# Variants of a minibinder against a MucB/RseB domain protein

The target was a MucB/RseB N-terminal domain-containing protein from the Terrabacteria group.

Target sequence: MVLHKPSCRMRLMRFDEVLRRTDGPAVASEIDALRTPGRYVLEGVHQVSSGEHWQFRLDIDDAAQTWILERSRGPSSSYRDGIMQDEDGKSEGSFERSLAAGDVTKMALPTQLLWWGRASESLSPVLVQHVGTHSILVTFEHREDQAIRTTLVVDDNDGIARRRIGRGEEATIVTAVRSVSPEEVLPPAEFTPLTDWIRPSY

Starting binder sequence: GVEGMTEEELIKEGRKVSLKHFPEELSNQVFSLLDYFEEKGKTKEGLKQSKAISKFLTKRLKKEPKVKKENVEYFIKLIDQLFKLS

All structures and outcomes here were computed, and none was measured.

## 1. I to A at position 53

Mutating I to A at position 53, in binder helix 3, seemed to enhance predicted affinity greatly. Alanine kept isoleucine's contacts with target F95 and L99, suggesting that the branched side chain had fitted awkwardly. Elsewhere, binder F31 exchanged target S122 for L114, binder Y36 reached target E96, and binder L19 and S27 left target R167. This candidate became the incumbent, the design carried forward.

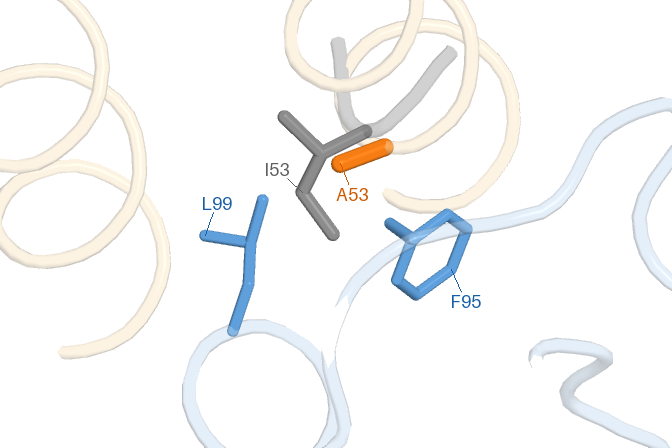
I (gray) to A (orange) at position 53, with target F95 and L99 (blue). Each close-up shows one of several predicted models, with close polar atoms joined by dashes; the text goes by what most predictions agree on, which may be fewer bonds.

## 2. Q to F at position 49

The variant with Q to F at position 49 was predicted to bind far less tightly than the incumbent. The glutamine, in helix 3, had rested against target F95 and hydrogen-bonded to the backbone of target E96. Phenylalanine touched target S94, F95 and E96 but could not supply that bond, a likely reason for the loss.

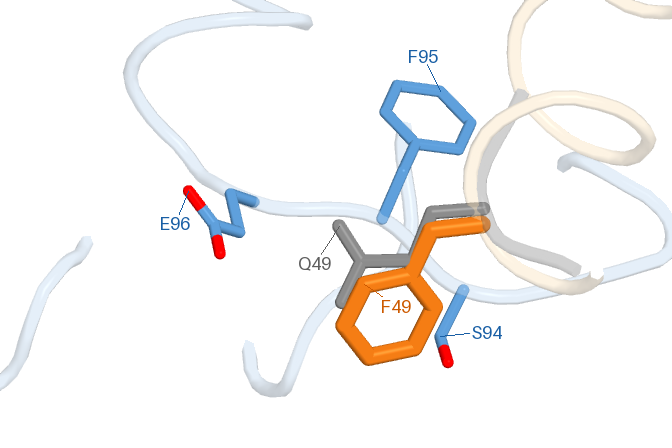
Q to F at position 49, with target S94, F95 and E96.

## 3. Q to N at position 49

For Q to N at position 49, the computed effect on binding was strongly unfavorable. Asparagine retained an amide and the contact with target F95 but, being one methylene shorter, apparently could not reach the target E96 backbone. Binder F31 also lost touch with target L114.

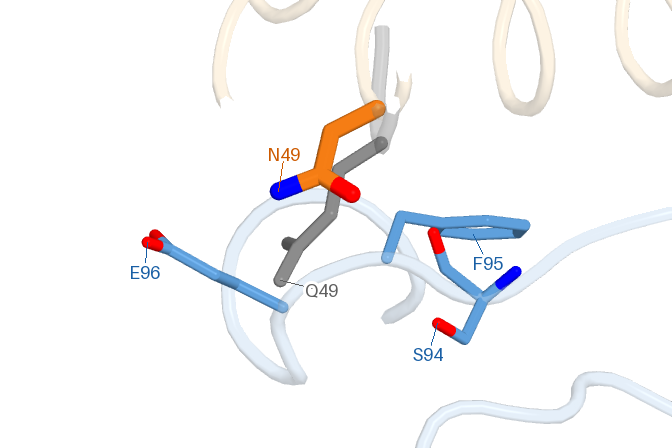
Q to N at position 49, beside target S94, F95 and E96.

## 4. Q to R at position 49

Given Q to R at position 49, binding was expected to diminish. Arginine stayed against target F95 and formed a salt bridge with target E96, but the backbone hydrogen bond disappeared, as did binder K40's salt bridge to that glutamate. The new ion pair may merely have displaced an existing one.

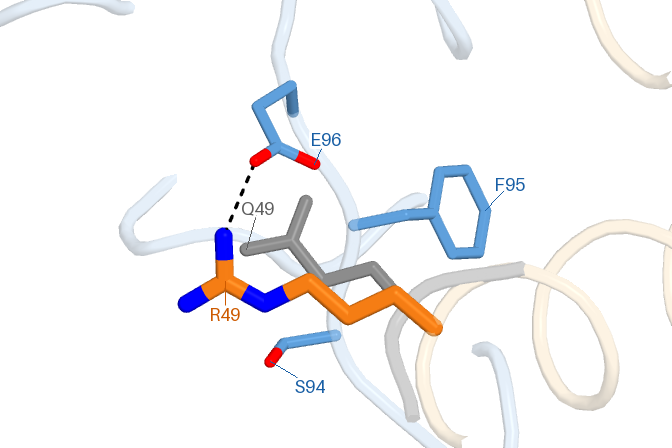
Q to R at position 49, with target S94, F95 and E96.

## 5. D to T at position 35

The predicted binding outcome for D to T at position 35, relative to the incumbent, was a gain. The aspartate, in helix 2, had hydrogen-bonded to target S120 while lying near the like charge of target E121. Threonine gave up the bond but removed the charge and contacted target L114, evidently a worthwhile exchange. This candidate, carrying A53 and T35, became the incumbent.

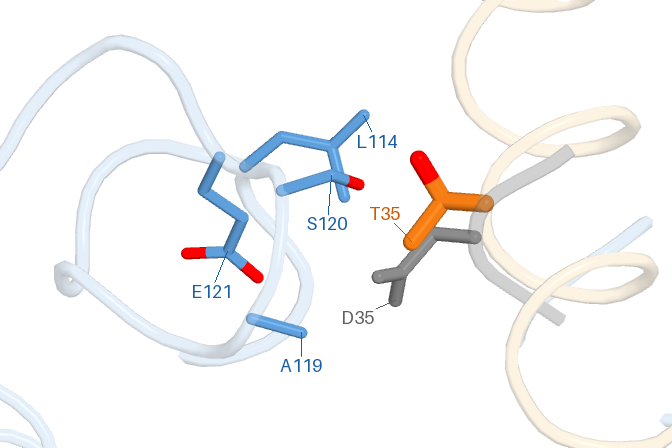
D to T at position 35, with target L114, A119, S120 and E121.

## 6. Q to N at position 49

In the new incumbent, Q to N at position 49 seemed to diminish predicted affinity. Contact with target F95 again survived while the bond to the target E96 backbone did not. A new hydrogen bond from binder Y36 to that glutamate apparently failed to compensate.

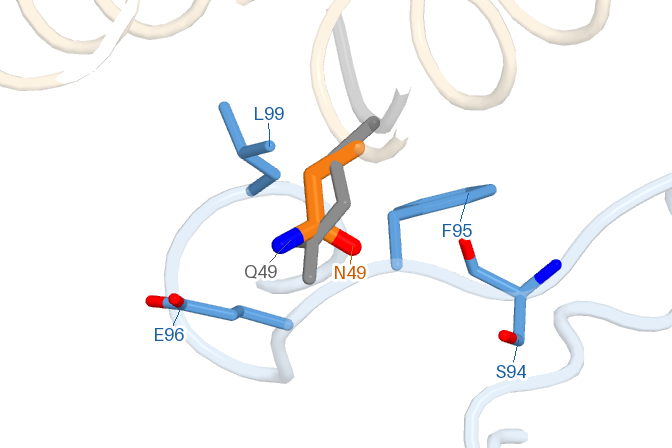
Q to N at position 49, with target S94, F95, E96 and L99.

## 7. A to F at position 53

The variant with A to F at position 53 was expected to bind about as well as the incumbent. Like alanine, phenylalanine met target F95 and L99, so bulk alone seemed no obstacle here. Binder Y36 gained a hydrogen bond to target E96 and binder K63 a salt bridge to target E87, without net benefit. Alanine was retained.

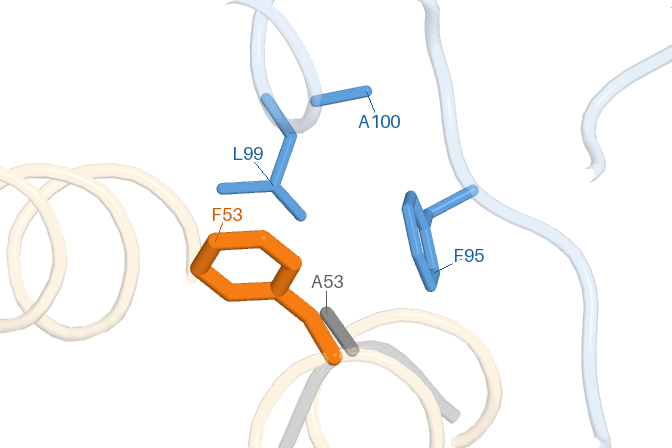
A to F at position 53, with target F95, L99 and A100.

## 8. E to K at position 38

For E to K at position 38, the modelled effect on binding was neutral. The glutamate, in helix 2, had hydrogen-bonded to target S120, which lysine only grazed. The bond therefore appeared dispensable, although the mutation was not kept.

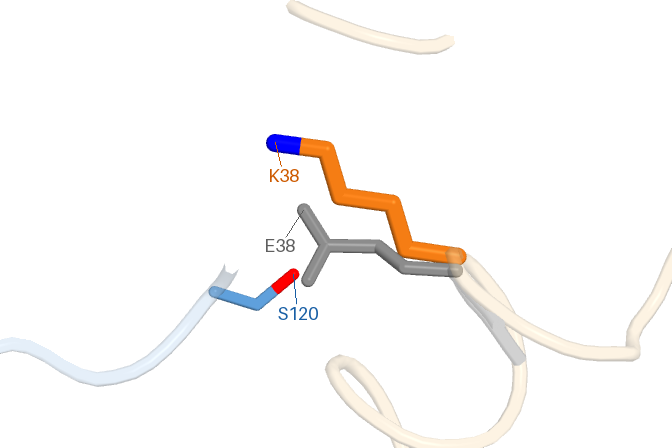
E to K at position 38, beside target S120.

## 9. A to W at position 53

Given A to W at position 53, binding was expected to weaken sharply. Tryptophan added target A100 to the existing contacts with F95 and L99, while binder E24 left its hydrogen bond with target S49 and engaged target R164 and R167. The fused rings may have been too large to fit without disturbing the wider interface.

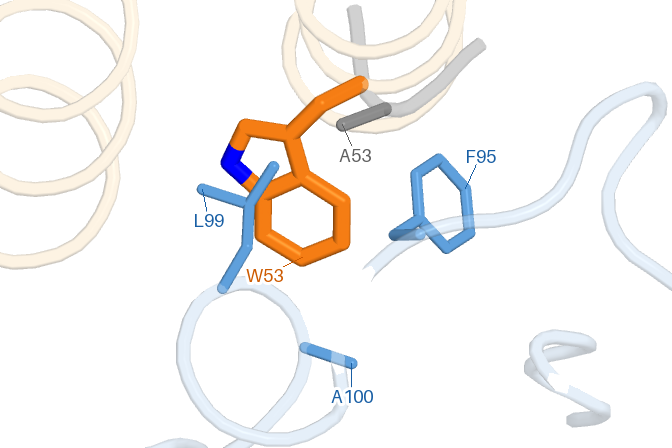
A to W at position 53, with target F95, L99 and A100.

## 10. K to H at position 66

The computed binding outcome for K to H at position 66 was a tie with the incumbent. This loop lysine had formed a salt bridge with target E52, whereas histidine made no persistent contact. The bridge probably contributed little, as is common for exposed ion pairs. Lysine was retained.

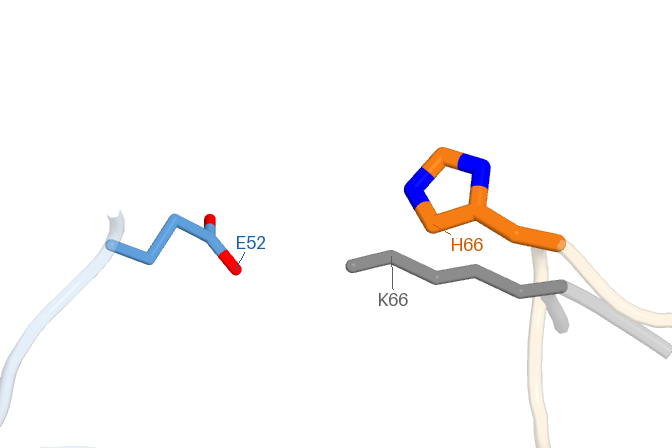
K to H at position 66, with target E52.

## 11. Q to F at position 49

With binder T35 present, Q to F at position 49 seemed to reduce predicted affinity severely. Phenylalanine lost both target F95 and the bond to the E96 backbone, settling against target L99 instead. The binder also shifted, and its E25 lost a salt bridge to target R71, consistent with glutamine helping to position it.

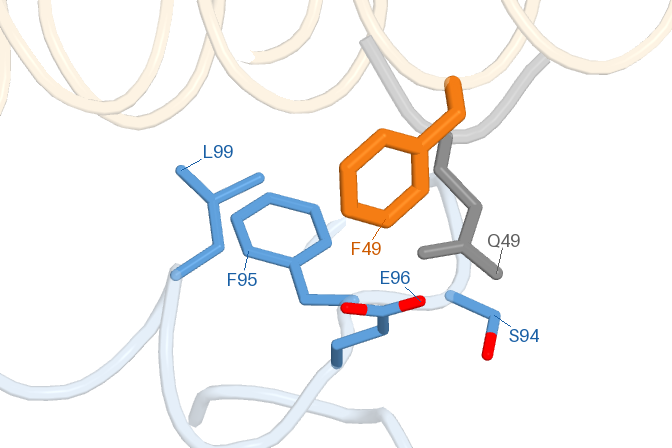
Q to F at position 49, with target S94, F95, E96 and L99.

## 12. A to V at position 53

The variant with A to V at position 53 was predicted to bind less tightly than the incumbent. Valine still touched target F95 and L99, but binder Y36 lost contact with target E96. Since the larger phenylalanine had been tolerated, the likely fault was branching at the beta carbon, which crowds a helical backbone.

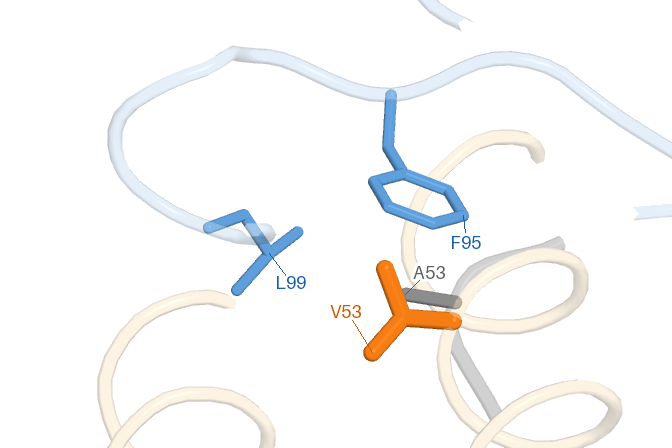
A to V at position 53, beside target F95 and L99.

## 13. A to I at position 53

For A to I at position 53, which restored the starting residue, the predicted effect on binding was strongly unfavorable. Isoleucine maintained contact with target F95 and L99, yet binder Y36 parted from target E96 and binder F56 from target F95. A beta-branched side chain again appeared to unsettle its neighbours.

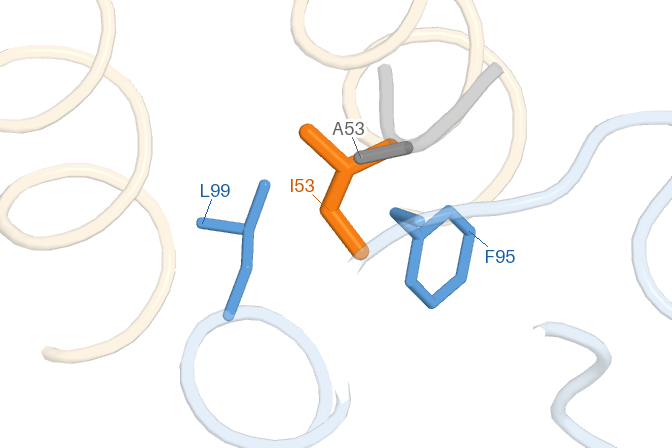
A to I at position 53, with target F95 and L99.

## 14. Q to L at position 29

Given Q to L at position 29, in helix 2, binding was expected to improve. Both side chains only brushed target L99 to G102, so their direct contacts did not explain the gain. Binder L33 newly met target L99 while binder T35 left target L114, suggesting a small adjustment of the helix. This candidate became the incumbent.

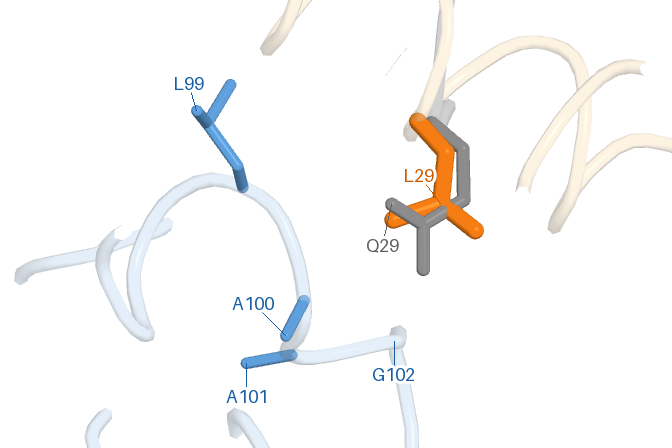
Q to L at position 29, with target L99, A100, A101 and G102.

## 15. Y to A at position 36

The modelled binding outcome for Y to A at position 36, against the incumbent, was a large loss. The tyrosine, in helix 2, had spanned target E96 and L99, whereas alanine reached only L99. Binder L33 also lost target L99, and binder E25 its salt bridge to target R71. The ring probably supported the surrounding packing.

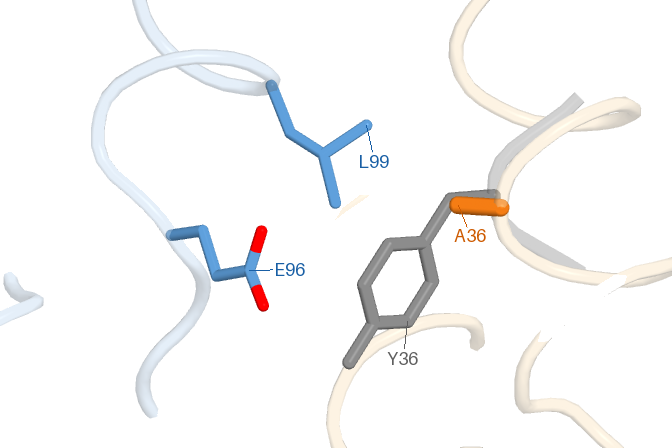
Y to A at position 36, with target E96 and L99.

## 16. K to S at position 59

Mutating K to S at position 59, in helix 3, seemed to leave predicted affinity intact. Serine lost lysine's salt bridge to target D86 and found no lasting partner on the target. Binder R60 paired with that aspartate instead, perhaps offsetting the loss. The incumbent was unchanged.

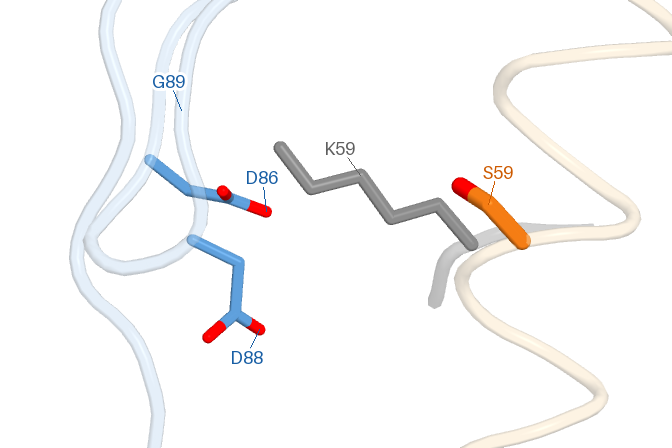
K to S at position 59, with target D86, D88 and G89.

## 17. S to L at position 32

The variant with S to L at position 32 was predicted to bind far less tightly than the incumbent. The serine, in helix 2, had lightly touched target S98, L99, K106 and L114. Leucine lay against target L114, but the binder shifted, its E24 losing hydrogen bonds to target S49 and its E25 the salt bridge to target R71. The site probably lacked room for leucine.

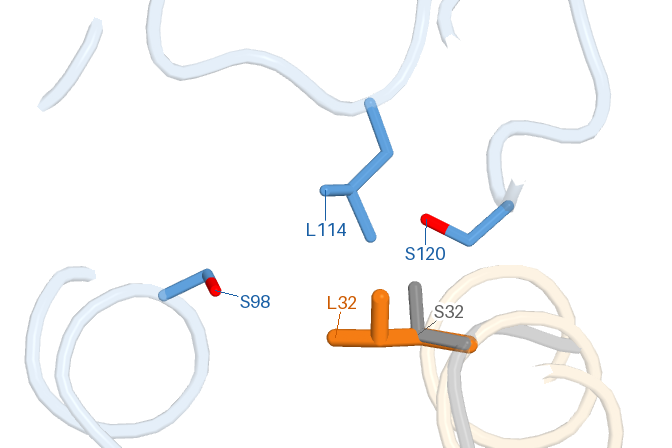
S to L at position 32, with target S98, L114 and S120 and the previous binder superimposed on the new pose.

## Final design and target preferences

Candidate 14 was the best overall, combining I to A at position 53, D to T at position 35 and Q to L at position 29. Its interface was modelled with confidence, and it was predicted to bind far better than the starting design.

Final binder sequence: GVEGMTEEELIKEGRKVSLKHFPEELSNLVFSLLTYFEEKGKTKEGLKQSKAASKFLTKRLKKEPKVKKENVEYFIKLIDQLFKLS

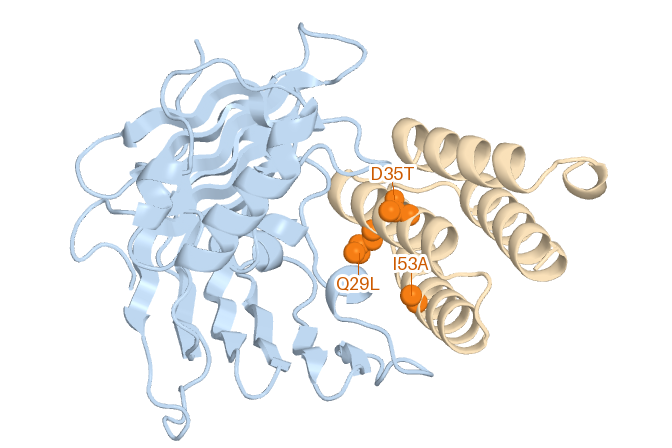
The final complex, with the target pale blue, the binder pale orange and the mutated side chains as orange spheres.

The predictions favored a binder whose helices 2 and 3 fitted closely around target F95, E96 and L99. Binder Q49, with its hydrogen bond to the target backbone, and the aromatic binder Y36 appeared to carry this interface, alongside nonpolar contacts from binder L33, A52 and F56. Alanine suited binder position 53, where phenylalanine was also tolerated. Uncharged threonine was preferred to aspartate at 35, leucine to glutamine at 29, and the small serine to leucine at 32.

The polar contacts of binder E38, K59 and K66 were individually dispensable, while those of binder E24, E25, N28, K40 and K63 were not tested directly. The predictions disfavored beta-branched residues or tryptophan at 53, removal of the ring at 36, added bulk at 32, and every replacement tried for glutamine at 49.